# Variants of a minibinder against a Rhodoblastus GFA family protein

The target was a GFA family protein from Rhodoblastus.

Target sequence: MTTTGGCLCGNIRYTLKAEPALTVVCHCTHCQKTSGSAFSTNLVIQRADIEFTGGEMAAYDDKADSGNTLKRSFCPKCGSSIMSESSGRPGAAVLKAGSLDDPSTVKPTMQIWTRSAQPWAKFAAEMVSMEKGR

Starting binder sequence: SKRAKRLYRTRDFAIRTIVEDDEDDEYFSFETKEDAVKFGLALILQHKKDLTDDLKKTFKDQAKELAKKDLTKKELREELKEIIKELFAKAAQ

In silico complex, binder last:
């Protein structure tokens, strides 16, 4: 099955060459702000498995307390959040499931940073929950 | 085989996502033995279509035994990595 996605306006397009290693709901406050939502739904995947076409993404370098930079990439034309990459995890990417053409097939198996979760954001069973990103 | 190559690639990538404790947003790392068990269970759930019931039970048992050990965070990460290596190697057979 070929999985595709992109930003709202069509400037950014991608194709995935592999299934994600993990599908994670992140409740951290940075994900809430950058998604404009109660959480982001993240596909943890090798960067090499994401093939981009179209225009260039813009990025915001979100510095972590560890000293790592979490590079948050988005469409500069429409603002859609597309992916992030951590300097502490070279070769890995977190793709935002909301940018998939068909996100209905997404099945999160883990949620993290639940101590920051909004009380009105509830999920079906079959997820492992962690209070922190750890 | 094609399936075996996919599983080995998934193994190697999953292991690379286990890094030192840095509390960075969007990523996971482990502070506690309970976190290591939770990560293992999430990985089983994510890849259940490639795992037999026997392999899933073996991994769950190993993860629970890991949680009983008095290990440093570094030792915990290395033990978890070895358990993951065995799981995917057996699944690829």
């Amino acid at each position: 099955m070929t999985t595709t996605g992109g930003c709202l306006c069509g400037n950014i397009r991608y194709t995935l060459k592999a299934e994600p290693a993990l599908t994670v709901v992140c409740h951290c406050t940075h994900c809430q702000k950058t998604s404009g939502s109660a959480f982001s739904t993240n596909l943890v995947i090798q960067r090499a498995d994401i093939e981009f076409t179209g225009g260039e993404m813009a990025a915001y370098d979100d510095k972590a307390d560890s000293g790592n930079t979490l590079k948050r990439s988005f469409c500069p034309k429409c603002g859609s959040s597309i992916m992030s990459e951590s300097s502490g995890r070279p070769g890995a990417a977190v793709l935002k499931a909301g940018s998939l053409d068909d996100p209905s097939t997404v099945k999160p198996t883990m949620q993290i940073w639940t101590r920051s979760a909004q009380p009105w954001a509830k999920f079906a069973a079959e997820m492992v929950s962690m209070e922190k990103g750890r | 085989s094609k399936r075996a190559k996919r599983l080995y690639r998934t193994r190697d990538f999953a292991i690379r996502t286990i890094v030192e404790d840095d509390e960075d947003d969007e990523y996971f790392s482990f502070e506690t033995k309970e976190d290591a068990v939770k990560f293992g269970l999430a990985l089983i759930l994510q890849h259940k279509k490639d795992l037999t019931d026997d392999l899933k039970k073996t991994f769950k048992d190993q993860a629970k035994e890991l949680a009983k050990k008095d290990l440093t965070k570094k030792e915990l990460r290395e033990e978890l990595k070895e358990i993951i290596k065995e799981l995917f190697a057996k699944a690829a057979q």

Every structure and binding effect described here was predicted by computation, not measured.

## Q46M

In the starting design, which served as the first template, Q46 on binder helix 2 lay against target A21 and L22 and hydrogen-bonded to target T23 and T109. The Q46M variant was predicted to perform far worse than the template. It could not be placed reliably on the target. Methionine has similar reach but lacks the amide, so lost hydrogen bonding was the likely cause.

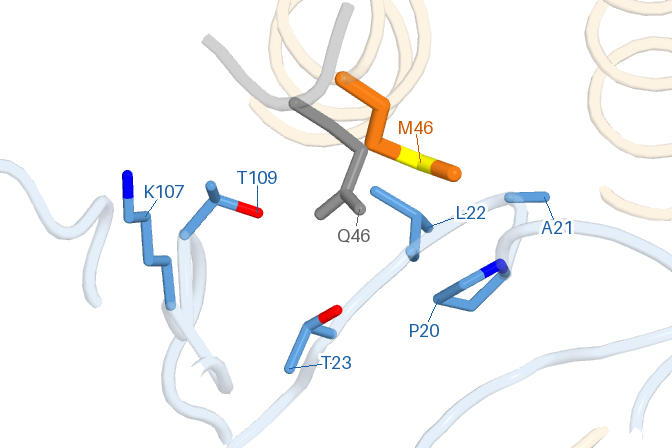
Q46M laid onto the template's pose near target A21, L22, T23 and T109, with the old side chain gray, the new one orange and target residues blue. Dashes in these pictures mark polar contacts in a single prediction; some don't hold up in repeat predictions, and the text doesn't count them.

## F28D+A42I+L45E

Binder loop residue F28 contacted target L22 and M110, and its backbone hydrogen-bonded to target R89. On helix 2, A42 touched target M110 and V128, and L45 touched target T109 and E126. F28D+A42I+L45E appeared highly detrimental to predicted binding. No dependable pose emerged. Acids at nonpolar contacts or extra bulk at position 42 could have been responsible.

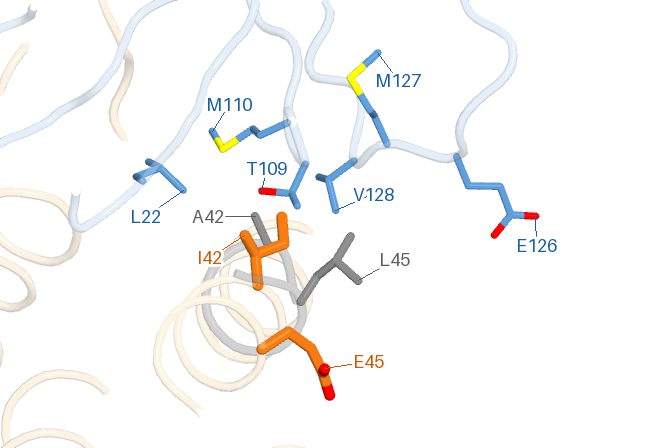
A42I and L45E with target L22, T109, M110, E126 and V128.

## D21G

D21, in the binder's loop, had no lasting contact with the target. Introducing D21G left predicted binding steady, and the template was kept. G21 grazed target R89, which also gained contacts with binder T17 and the backbone of binder D22. The aspartate seemed dispensable.

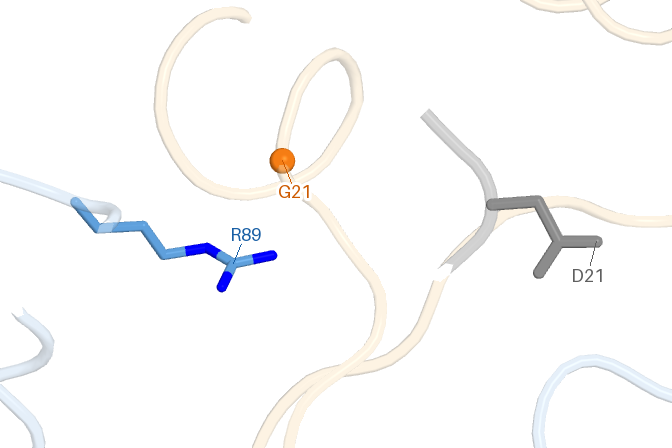
D21G beside target R89, with the old binder laid onto the new pose.

## Q46H

Histidine replaced binder Q46, the hydrogen-bonding partner of target T23 and T109. With Q46H, predicted binding went down. The variant's placement was uncertain. Histidine can form hydrogen bonds, but its rigid ring probably could not reproduce the geometry of the glutamine amide.

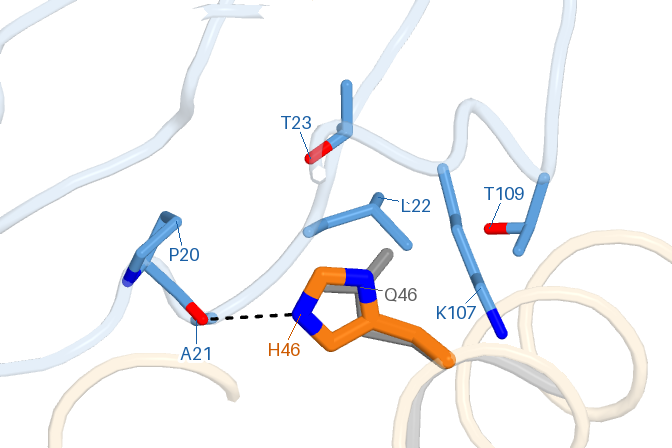
Q46H with target A21, L22, T23 and T109.

## K38F

K38 on binder helix 2 rested on target V128 and M130 and hydrogen-bonded to the backbone of target S129. K38F seemed to diminish predicted affinity sharply. No trustworthy complex resulted. Lysine offers a nonpolar stem with a polar tip, and phenylalanine presumably could not fill both roles.

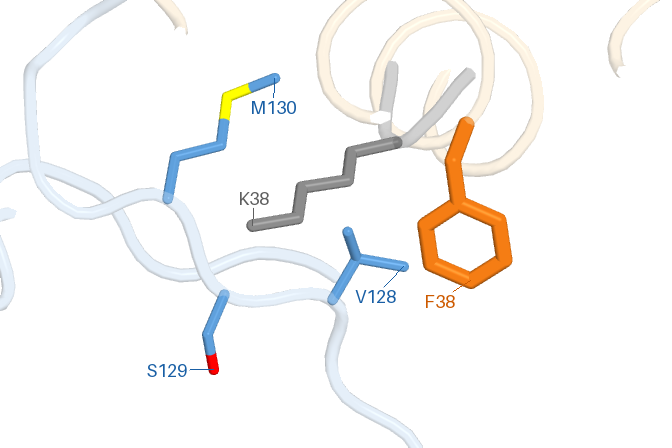
K38F laid onto the template's pose beside target V128, S129 and M130.

## V19F+E26S+K48R

V19 on binder helix 1 brushed target G88 and R89, while K48 on helix 2 had no regular partner. Loop residue E26 lay against target C31, L70 and V94, formed salt bridges with target R72 and K96, and hydrogen-bonded to target S84. The V19F+E26S+K48R variant was predicted to perform on par with the template and was not adopted.

None of the new residues held a contact, and the pose shifted. Binder A14, Y27 and F39 reached target A21, I112 and M130, respectively, while binder F13 left target V44 and binder Y27 left target S86 and R89. The new packing may have offset the loss of the glutamate, or its salt bridges may have contributed little.

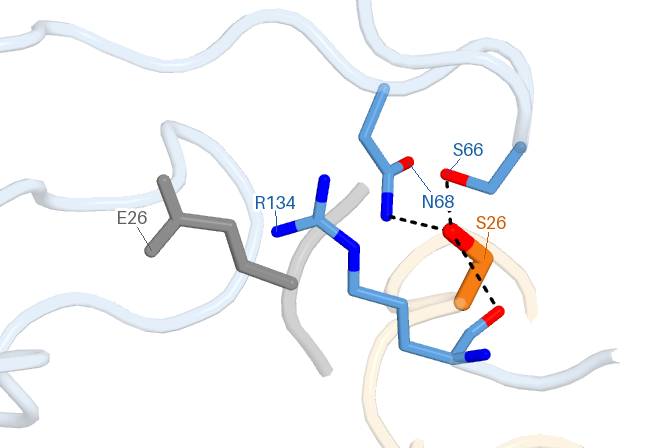
E26S with target S66, N68 and R134, the old binder laid onto the new pose.

## F28H

Histidine replaced binder F28, whose ring sat on target L22 and M110. F28H appeared severely detrimental to predicted binding. The modelling settled on no reliable arrangement. A polar ring was probably a poor match for this hydrophobic patch.

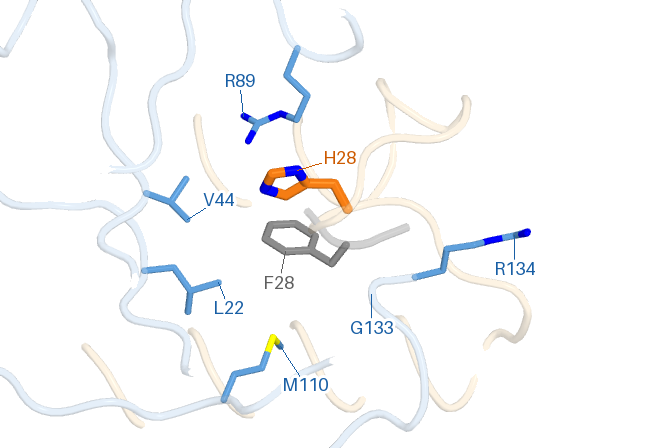
F28H with target L22, V44, R89 and M110.

## H47I

H47 on binder helix 2 leaned on target A21 and hydrogen-bonded to its backbone. Introducing H47I gave much looser predicted binding. The pose was too uncertain to read contacts from. Isoleucine's branched side chain has neither a flat ring nor a hydrogen-bond donor, and either absence could have mattered.

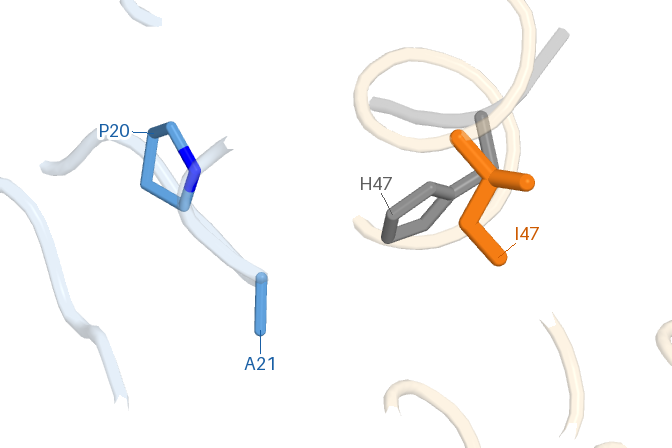
H47I beside target P20 and A21.

## R16K+T17K+F28W

On binder helix 1, R16 lightly touched target Q46, and T17 grazed target V44 and R89. Binder F28 covered target L22 and M110, with a backbone hydrogen bond to target R89. With R16K+T17K+F28W, predicted binding fell.

K16 held no contact, while K17 hydrogen-bonded to target R89 and P90 and touched target A92. W28 kept the old packing and extended to target I112, G133 and R134, but lost the backbone bond. The larger ring may have displaced the loop, though no replacement was isolated.

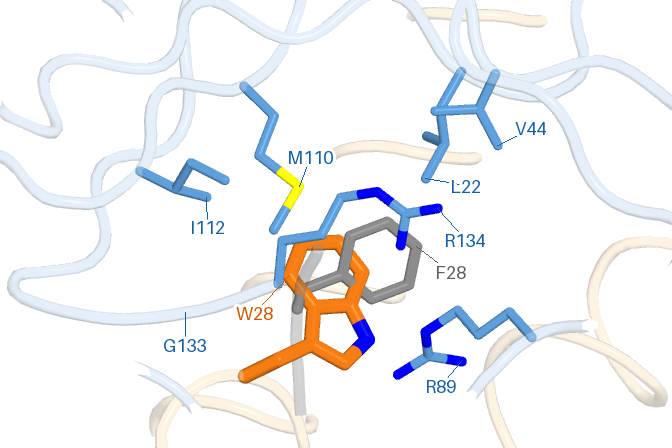
F28W with target L22, R89, M110, I112, G133 and R134.

## F30I

Binder loop residue F30 made only marginal contact with target M130. F30I seemed to enhance predicted affinity greatly, and the variant became the template.

I30 itself had no stable target contact. Elsewhere, the backbone of binder D22 bonded to target R89, binder E23 met target G133, and binder Y27 left target S86. These changes did not readily explain so large a gain. Isoleucine may have suited the binder's own packing or loop shape better.

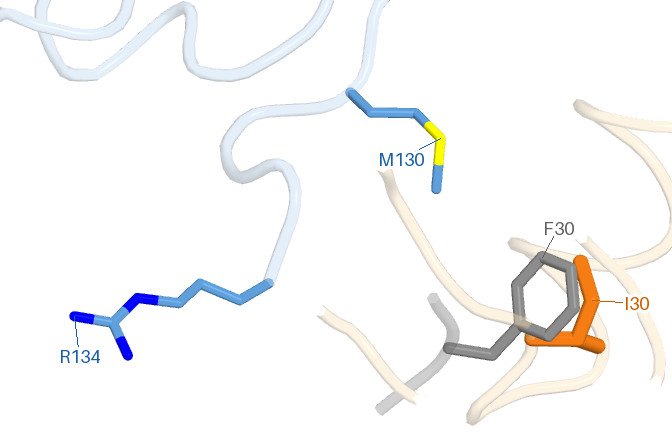
F30I near target M130 and R134.

## A14L

A14 on binder helix 1 made no consistent contact with the target. The A14L variant was predicted to perform better than the template and replaced it, carrying F30I along.

L14 reached target A21 and L22. Binder Q46 gained a hydrogen bond to the backbone of target P20, and binder K49 regained the starting design's salt bridge with target E19, while binder E23 left target G133. The longer nonpolar side chain probably filled space that alanine had left open.

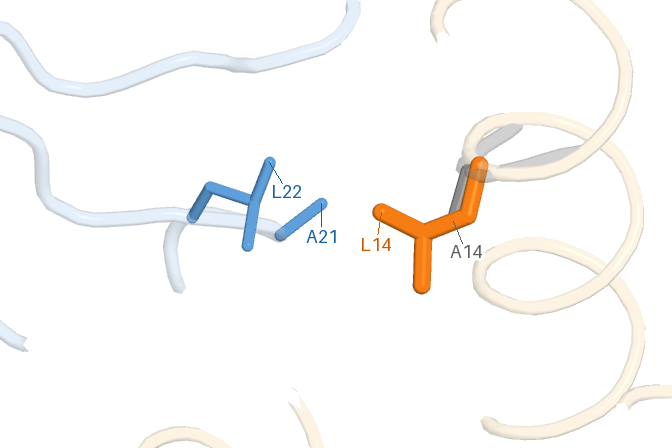
A14L beside target A21 and L22.

## F13Y+F28Y+A42R

F13 on binder helix 1 nestled among target A21, V44, I45, Q46 and A92. Binder F28 now touched target L22, M110, I112 and M130, and binder A42 faced target M110 and V128. F13Y+F28Y+A42R appeared strongly detrimental to predicted binding. No credible pose was obtained. Each replacement added size and polarity at a largely nonpolar contact, so any of them could have contributed.

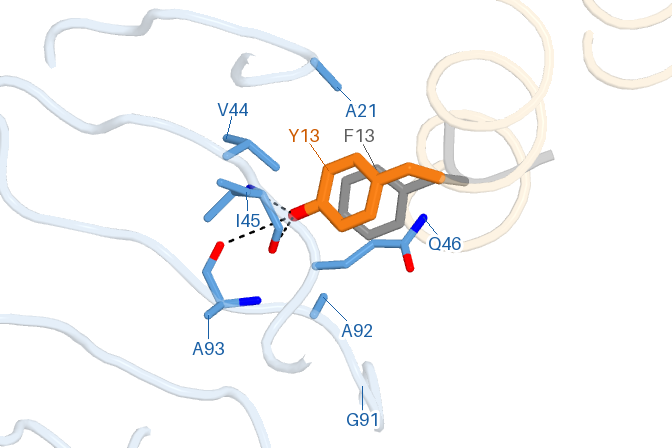
F13Y among target A21, V44, I45, Q46 and A92.

## A89N

A89 on binder helix 4 lay away from the interface. With A89N introduced, predicted binding held steady, and the template was unchanged. N89 also had no target partner, which probably explained the indifference.

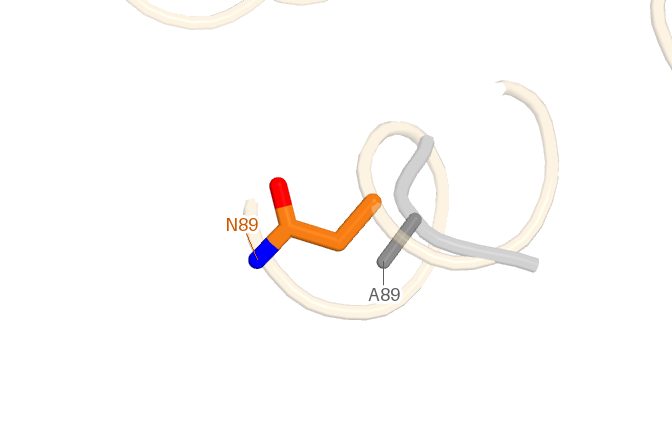
A89N, with no target residue close enough to be drawn.

## F28P

Proline replaced binder F28 over target L22, M110, I112 and M130. With F28P, predicted binding stayed put, as did the template.

P28 kept those contacts except for target M130. Binder D24 gained a hydrogen bond to target S86 and a salt bridge with target R89, while binder L14 and I18 lost touch with target L22. Set beside F28H, this suggested that nonpolar character mattered more here than aromaticity.

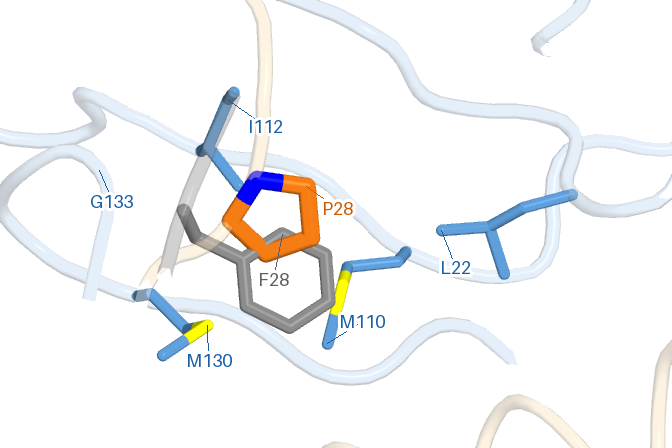
F28P with target L22, M110, I112 and M130.

## D22E+D35S+H47N

Binder loop residue D22 bonded through its backbone to target R89. On helix 2, D35 lay against target M130, and H47 touched target A21 and bonded to its backbone. D22E+D35S+H47N seemed to diminish predicted affinity.

E22 kept the backbone bond, S35 only skimmed target M130 and R134, and N47 held no contact. The binder's loop gained contacts with target G133 and R134 but lost others with target S66, N68 and W113. Losing the hold on target A21 was a plausible cause, in line with H47I, but the effects could not be separated.

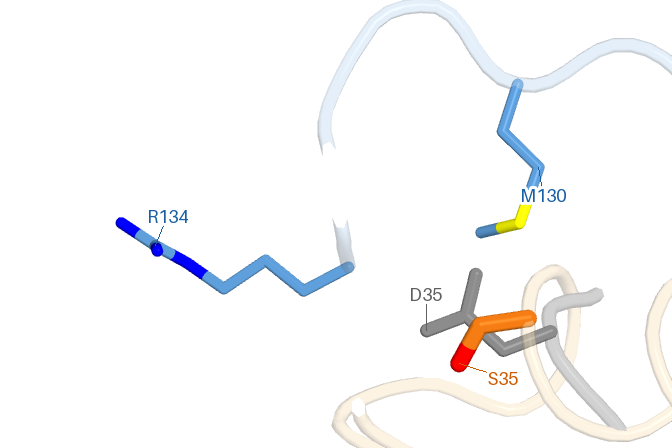
D35S near target M130 and R134.

## D21G+F28P+A89N

In this template, binder D21 formed a salt bridge with target R89, binder F28 covered target L22, M110, I112 and M130, and binder A89 had no partner. The D21G+F28P+A89N variant was predicted to outperform the template and took its place.

G21 only brushed target R89, P28 sat on target L22, M110 and I112, and N89 stayed clear. Binder T17 and D24 gained contacts with target R89, and binder D25 with target C28, while some packing on target L22 and W113 was lost. Each replacement had been neutral alone, D21G on an earlier template. Flexible glycine and rigid proline may together have favored a better-fitting loop.

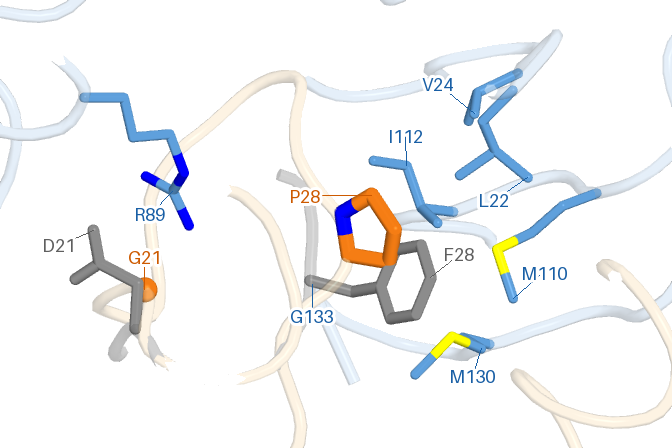
F28P and D21G with target L22, R89, M110, I112 and M130.

## F13V+P28N+L41M

Binder F13 contacted target A21, V44, I45, Q46 and A92, and binder P28 rested on target L22, M110 and I112. L41 on helix 2 grazed target V128. F13V+P28N+L41M appeared very detrimental to predicted binding.

V13 lost target A21, N28 left the hydrophobic patch and just reached target G133, and M41 behaved like the leucine. Backbone bonds from binder T17 and D22 to target R89 also disappeared. A polar residue at position 28 was a likely contributor, although the smaller side chain at 13 may have shared the blame.

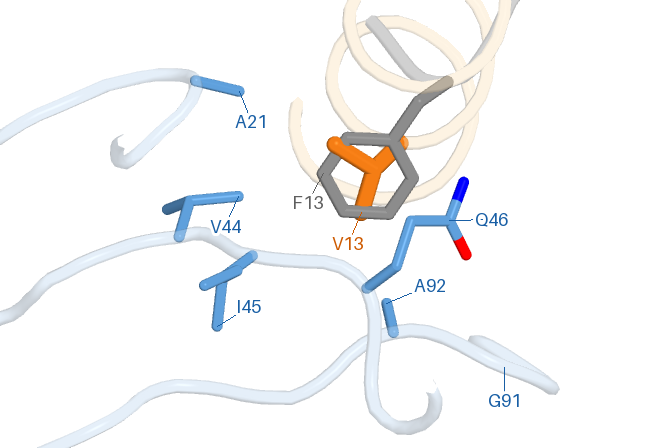
F13V with target A21, V44, I45, Q46 and A92.

## A42L

The methyl group of A42 on binder helix 2 sat against target M110 and V128. Introducing A42L gave looser predicted binding.

L42 touched target L22, T109 and M110 but not V128. Binder L14 and I18 regained target L22, while binder F39 lost target M110. Leucine was probably too large for this close approach and disturbed the neighboring packing.

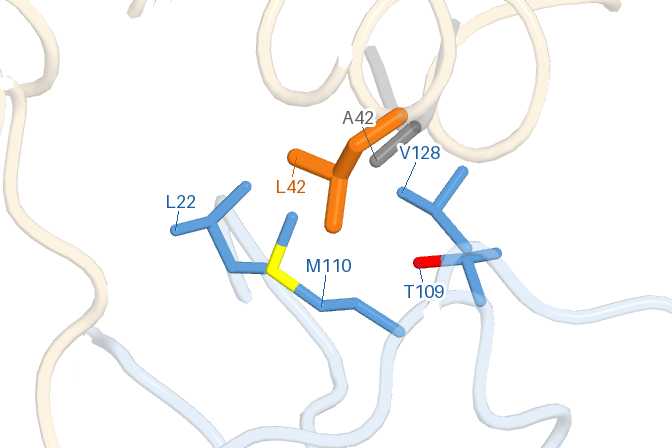
A42L with target L22, T109, M110 and V128.

## H47Y

Tyrosine replaced binder H47, which lay against target A21 and hydrogen-bonded to its backbone. With H47Y, predicted binding stayed about the same, and the template was retained.

Y47 preserved the packing and the hydrogen bond. Binder D35 gained a salt bridge with target R134, and binder Q46 lost its bond to the side chain of target T23. Unlike isoleucine or asparagine, tyrosine combines a ring with a donor, which probably let it stand in for histidine.

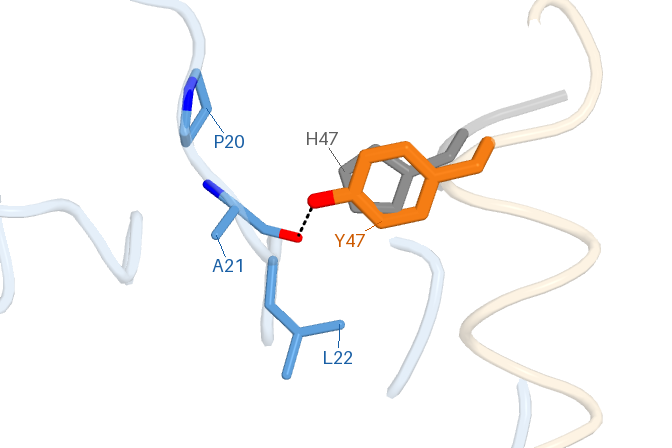
H47Y beside target P20, A21 and L22.

## The resulting design

The best design was A14L+D21G+F28P+F30I+A89N. It was predicted to bind far better than the starting design, with a confidently modelled interface.

Final binder sequence: SKRAKRLYRTRDFLIRTIVEGDEDDEYPSIETKEDAVKFGLALILQHKKDLTDDLKKTFKDQAKELAKKDLTKKELREELKEIIKELFNKAAQ

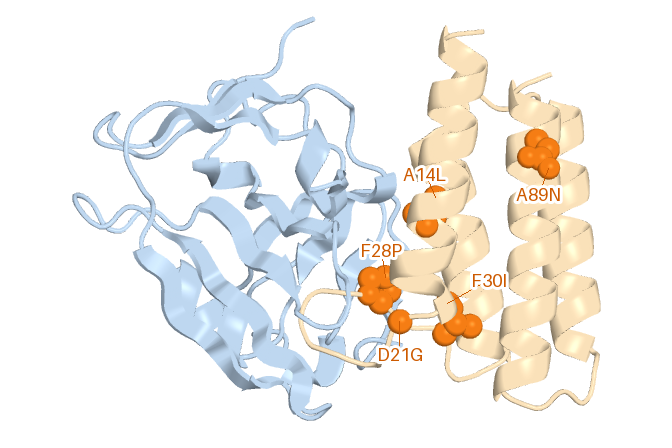
The whole final complex, with the target pale blue, the binder pale orange and side chains that differ from the start as orange spheres.

## What this target wants from a binder

The predictions favored nonpolar cover for the target surface around A21, L22, V44, M110 and I112. Binder F13 and L14 supplied it from helix 1, and proline or phenylalanine at position 28 supplied it from the loop. On helix 2, they favored a small alanine at 42 and side chains that both pack and hydrogen-bond: lysine at 38 for target V128 to M130, glutamine at 46 for target T23 and T109, and histidine or tyrosine at 47 for target A21.

In the binder's loop, the predictions strongly preferred isoleucine to phenylalanine at 30, despite its lack of steady target contact. Glycine at 21 and proline at 28 helped only in combination, in a variant that also carried A89N. Acidic loop residues paired with target R72, R89, K96 and R134, although one variant gave up binder E26 at no net predicted cost.

The clearest things to avoid, by these predictions, were removing the hydrogen-bonding groups at binder positions 38, 46 and 47, putting a polar residue at 28, and adding bulk at 42. Replacing F13 also looked risky, but was tested only alongside other replacements.